Nanobody mutations at a bacterial transaldolase interface

The starting design is a 113-residue nanobody (VHH) modelled against bacterial transaldolase, on a patch of helices, strands and loops.

Starting design: QVQLQESGGGLVQPGGSLRLSCAASGTDIRDHIFGWYRQAPGKERELVASIGPRGAQVYAESVEGRFTISRDNVKNTLYLQMNSLKPEDTAMYYCRDITSGSWGQGTQVTVSS

Target: MKLIQDLAKAGVKQNVTALMTLEQVRDVTHALAHGPSAYISVFAGRIADTGCDPLSIMRDALTIMQPYAQLELIWASPRELLNVIQADEIGCHIITVTNDILKKLETIGKDLMEFSLETVKMFRSDAIAAGFELVISEEEAFV

Nothing is measured in a lab: the structures are predicted, and each effect is judged from the computed interface. Numbering runs sequentially along each chain, not by an antibody scheme.

CDR2 supplies most of the contact. The backbones of binder R54, G55 and A56 hydrogen-bond to target D88. Binder Q57 pairs backbone to backbone with target H93 and I95, while binder V58 and Y59 lie along the target strand from I94 to V97. Elsewhere, binder L47 rests on target L102 and L105, and binder I33 on target I108. Target E106 takes a hydrogen bond from binder Y37 and a salt bridge from binder R96. Each candidate is compared with the parent sequence, the best design so far.

1. With Q57I, the binder is expected to bind far less tightly. Q57 pairs with the backbone of target H93 and I95 and lies against I94, whereas the isoleucine candidate cannot be placed reliably. A branched, nonpolar side chain may suit these surroundings poorly, but there are no dependable contacts to check. Q57 stays.

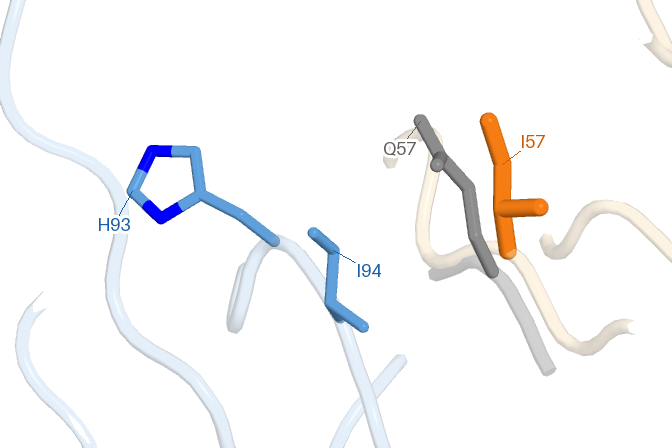
Q57I beside target H93 and I94, with the old side chain gray, the new one orange and target residues blue. These views use one predicted model apiece and draw its polar contacts as dashes; the text counts only contacts that most of the models share.

2. With R54Q, the modelled complex seems about as tightly bound. Glutamine keeps the backbone hydrogen bond and packing with target D88 but gives up arginine's contacts with target E89, which therefore look dispensable. The parent sequence is unchanged.

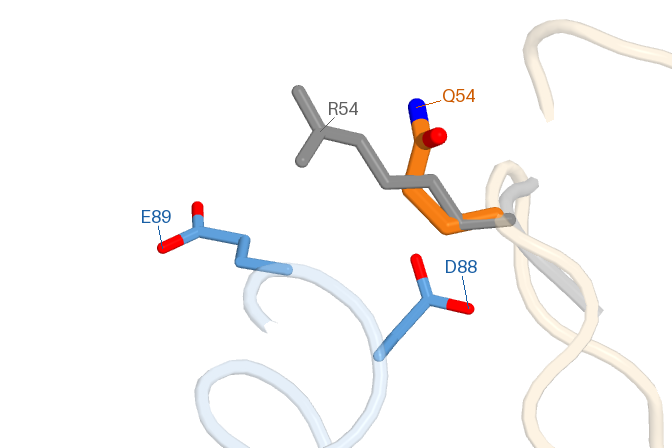
R54Q with target D88 and E89.

3. S50T likely makes the binder neither tighter nor looser than the parent sequence in the prediction. Serine and threonine both only graze target L105, so the extra methyl group in CDR2 appears to add little. S50 stays.

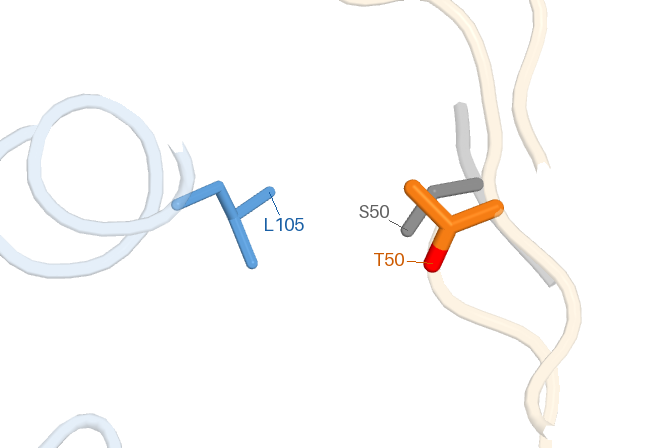
S50T with target L105.

4. A56K, compared with the parent sequence, is predicted to reduce affinity sharply. Alanine sits against target D88 and hydrogen-bonds to it through the backbone; with lysine, no trustworthy binding arrangement emerges. Despite the nearby acid, a long charged chain may be hard to accommodate beside nonpolar target V84 and A87. The mutation is dropped.

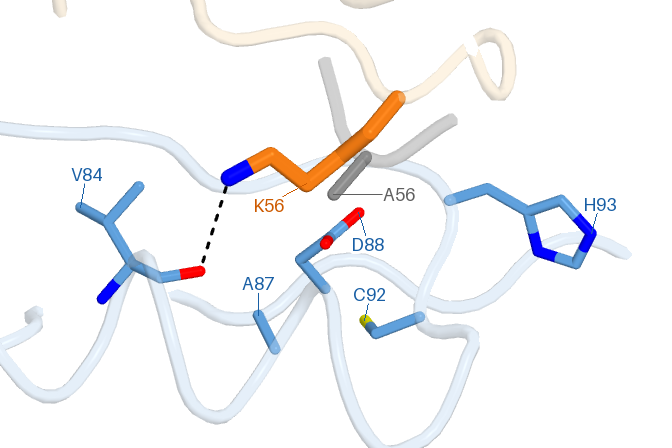
A56K with target V84, A87, D88, C92 and H93.

5. With G52S, the binder is expected to bind about as tightly. This CDR2 glycine hardly reaches target D88, while serine hydrogen-bonds to it. Binder R54 trades its backbone bond to D88 for a salt bridge, and binder E61 gains a backbone bond with target V97. Binder I33 and R54 lose their packing against target I108 and E89, respectively, so gains and losses may cancel. G52 stays.

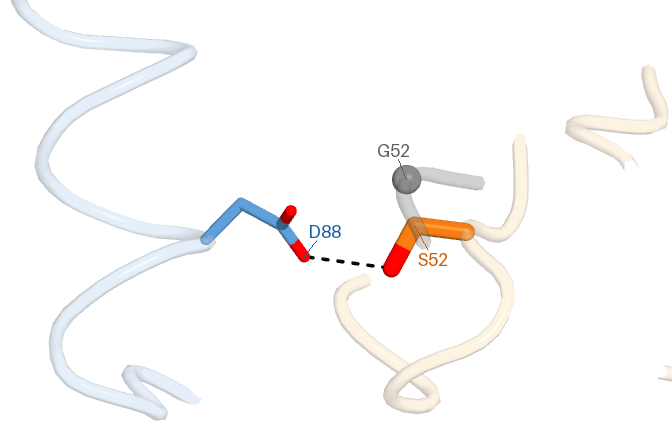
G52S with target D88.

6. With A56V, the predicted complex seems just as tightly bound. Valine keeps alanine's contacts with target D88 and also reaches target A87, I94 and I95. The contacts do not explain why this added packing brings no benefit. The mutation is not kept.

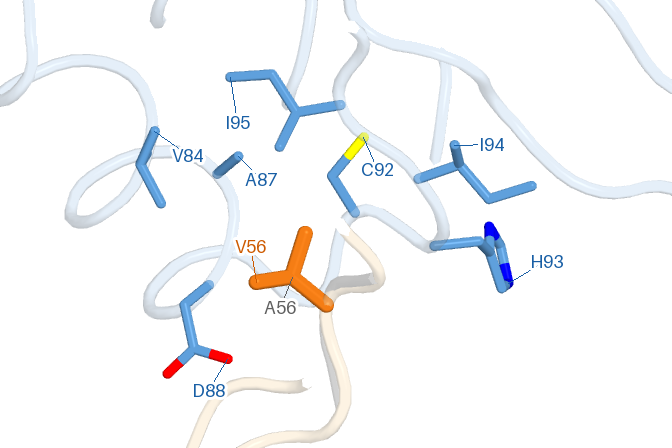
A56V with target A87, D88, I94 and I95.

7. Q57R likely makes a tighter binder than the parent sequence, as modelled. Arginine retains the backbone pairing with target H93 and I95 and the packing against I94, and adds a salt bridge to E72 on a target strand. Its length and positive charge probably account for the gain, even though binder Y59 loses its packing with target I94. Q57R is carried forward.

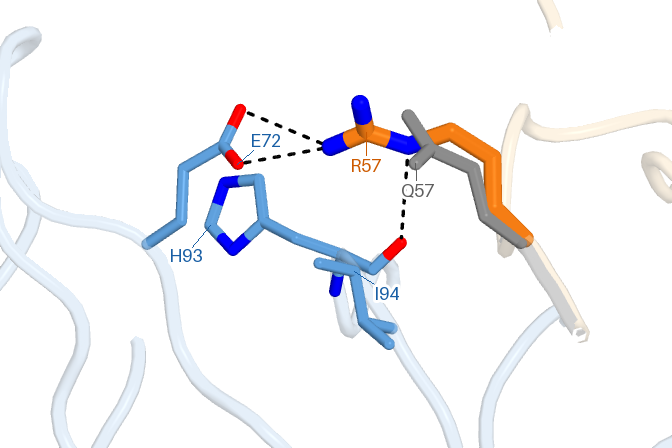
Q57R with target E72, H93 and I94.

8. G55D, compared with the new parent sequence, is predicted to reduce affinity greatly. Glycine's backbone hydrogen-bonds to target D88, but the aspartate candidate has no reliable placement. Repulsion from D88 is plausible, perhaps compounded by strain in a loop that favors glycine. G55 stays.

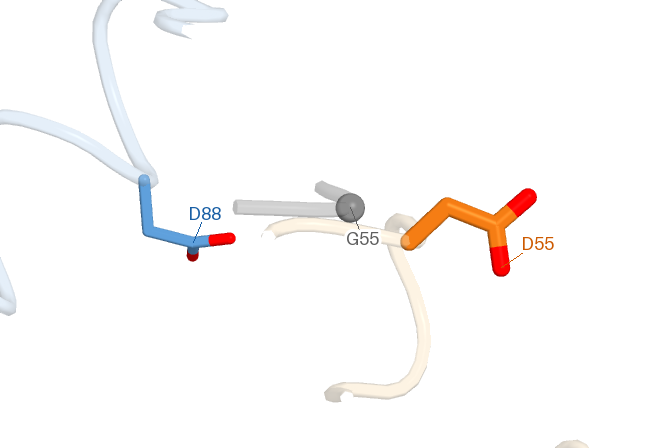
G55D with target D88.

9. With G55S, the binder is expected to bind less tightly. The backbone hydrogen bond to target D88 survives, so the contacts offer no explanation. Since even a small neutral side chain carries a cost, the loop may need backbone angles that glycine adopts most easily. The mutation is dropped.

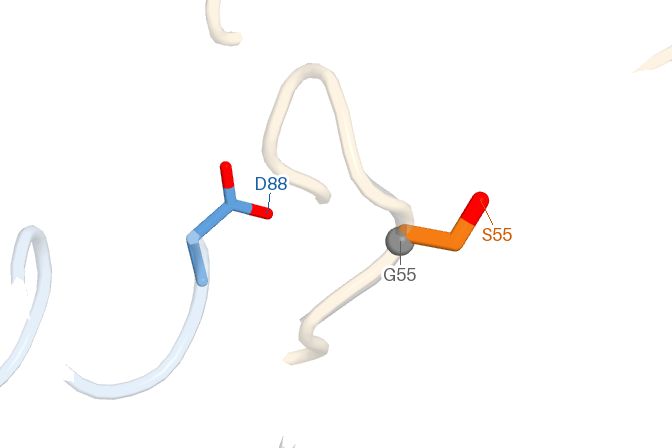
G55S with target D88.

10. With G52D, the modelled complex seems more loosely bound. Where glycine made only marginal contact, aspartate puts a negative charge close to target D88, and the binder shifts. Binder R54 loses its backbone bond and packing with D88, instead forming a salt bridge to it and contacting target G91. Binder I33 comes off target I108. Repulsion between the acids is the likely cause, and G52 stays.

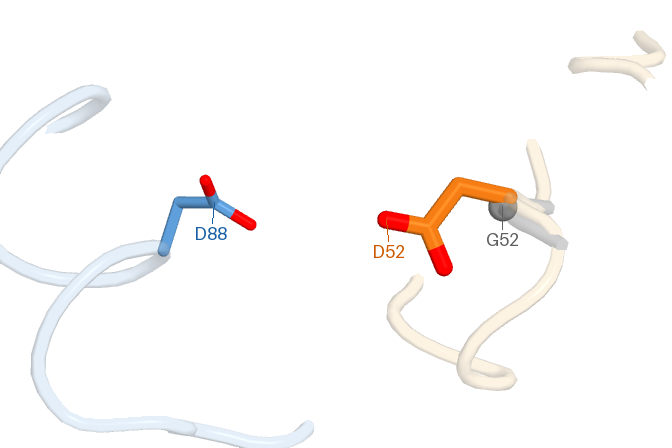
G52D with target D88, the old binder overlaid on the new pose.

11. P53L likely leaves predicted binding neither tighter nor looser than in the parent sequence. Proline only brushes target D88. Leucine, which unlike proline has a backbone NH, makes a backbone hydrogen bond to it, and further along CDR2, binder V58 and Y59 gain contact with target I94 and I95. Why these additions do not help is unclear. P53 stays.

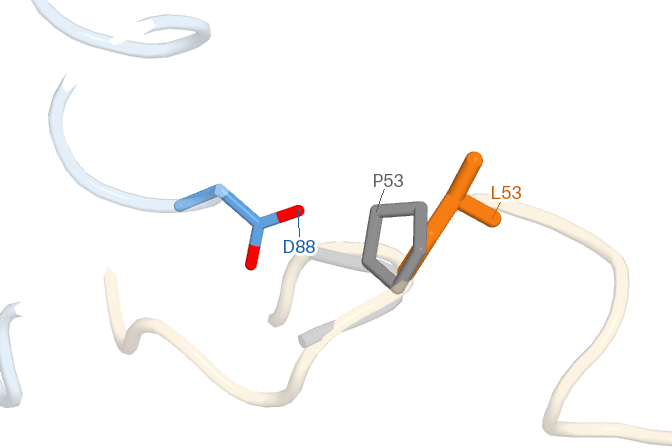
P53L with target D88.

12. G52L, compared with the parent sequence, is predicted to enhance affinity. Leucine spans the gap left by glycine and rests against V84 and D88 on a target helix. Given that serine changes little and aspartate hurts, the useful property seems to be nonpolar bulk. G52L joins Q57R in the parent sequence.

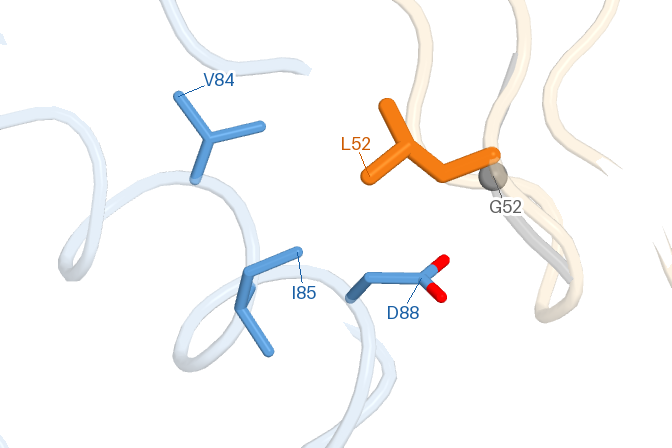
G52L with target V84, I85 and D88.

13. With S50I, the binder is expected to bind just as tightly. Isoleucine turns serine's glancing contact with target L105 into real packing. Binder L47 already meets that residue, which may leave little to gain. S50 stays.

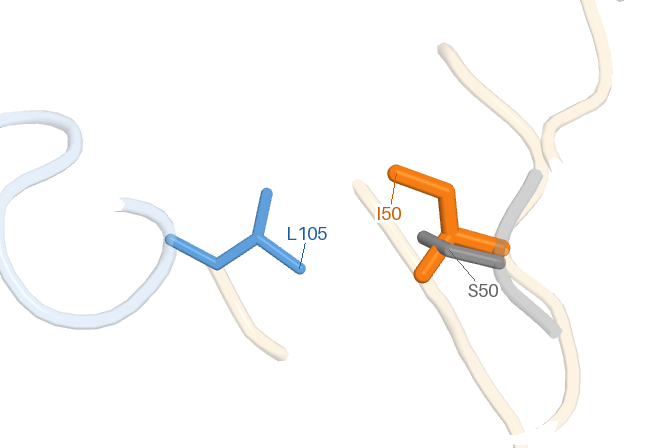
S50I with target L105.

14. With S50E, the computed complex seems more loosely bound. Glutamate skims target L105, as serine does, and also I108. A carboxylate beside these nonpolar residues probably sheds water without finding a partner, a cost that new packing of binder E61 against target V97 and T98 does not offset. The mutation is dropped.

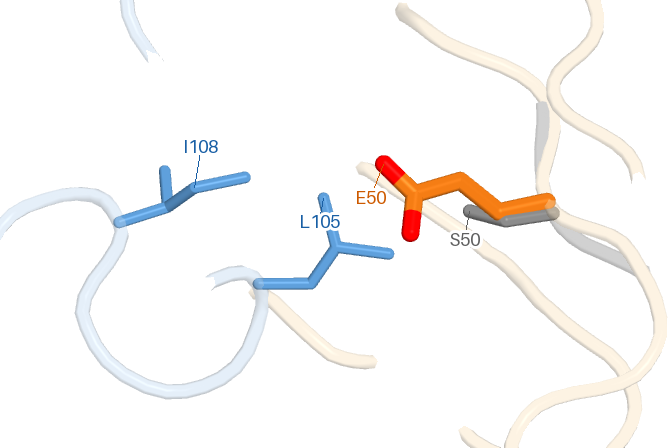
S50E with target L105 and I108.

15. A56L likely yields a tighter binder than the parent sequence in the prediction. Alanine contacts only target D88, while leucine settles between helix and strand against target V84, A87, D88, C92, I94 and I95. Binder R54 gains a salt bridge to target D88, and binder E61 gains packing with target T96 and a backbone bond with V97. Binder positions 54 to 56 lose their backbone bonds to D88, and binder L52 leaves target V84. Filling this groove more fully than valine does appears to outweigh those losses. A56L is carried forward.

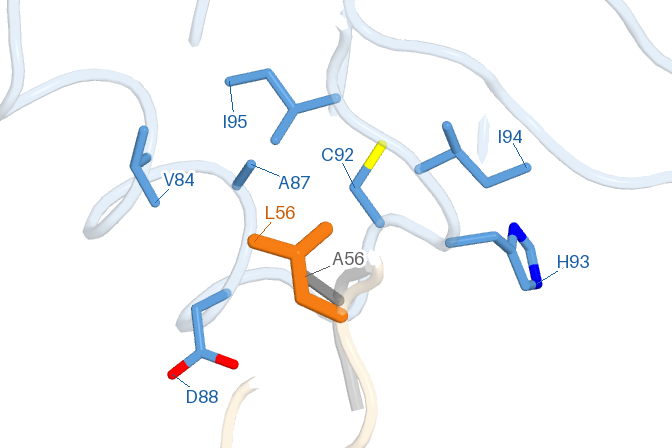
A56L with target V84, A87, D88, C92, I94 and I95.

16. R54Y, compared with the parent sequence, is predicted to reduce affinity. Tyrosine still lies against target D88 but cannot form the salt bridge, and binder E61 loses its packing with target T96. Backbone bonds from binder positions 54 and 56 to D88 return, as does binder L52's contact with target V84, without compensating. The salt bridge probably matters here; the tolerated R54Q comes from a parent sequence with no such bridge to lose. R54 stays.

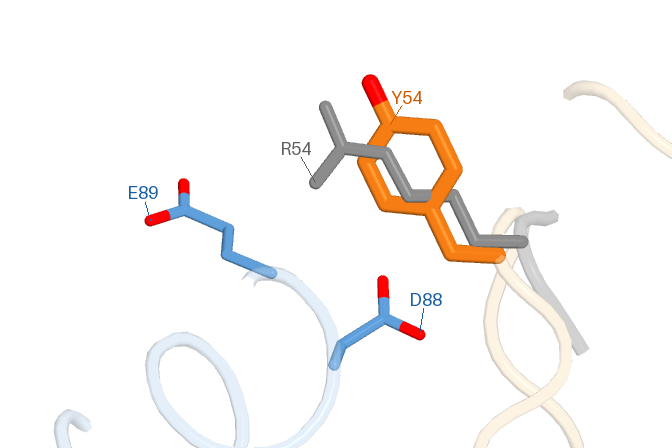
R54Y with target D88 and E89.

The best design overall is G52L+A56L+Q57R. Its interface is confidently modelled, and it is predicted to bind far more tightly than the starting design.

Final design: QVQLQESGGGLVQPGGSLRLSCAASGTDIRDHIFGWYRQAPGKERELVASILPRGLRVYAESVEGRFTISRDNVKNTLYLQMNSLKPEDTAMYYCRDITSGSWGQGTQVTVSS

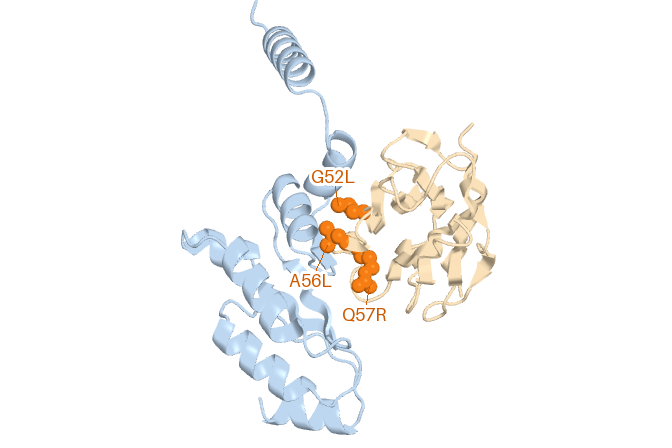
The whole final complex, with the target pale blue, the binder pale orange and the side chains that differ from the start as orange spheres.

Against this target, the predictions favor a CDR2 that pairs with the exposed strand and fills the space beside the neighboring helix. Binder R57, Y59 and framework E61 make backbone bonds along target H93, I95 and V97, with binder V58 packed alongside. Leucine is the best residue tried at binder position 56, in the mostly nonpolar groove, and at position 52, against the helix. Arginine suits binder position 57, where it reaches target E72, and position 54, where it pairs with target D88 in the final design.

Outside CDR2, binder I33 and L47 cover target I108, L102 and L105, and binder R96 pairs with target E106, though no mutation tests these positions. Binder position 50 tolerates threonine or isoleucine, and 53 tolerates leucine, without predicted gain. The predictions favor keeping glycine at binder position 55 and avoiding acids at 50, 52 and 55, lysine at 56, isoleucine at 57, and tyrosine in place of a salt-bridging R54.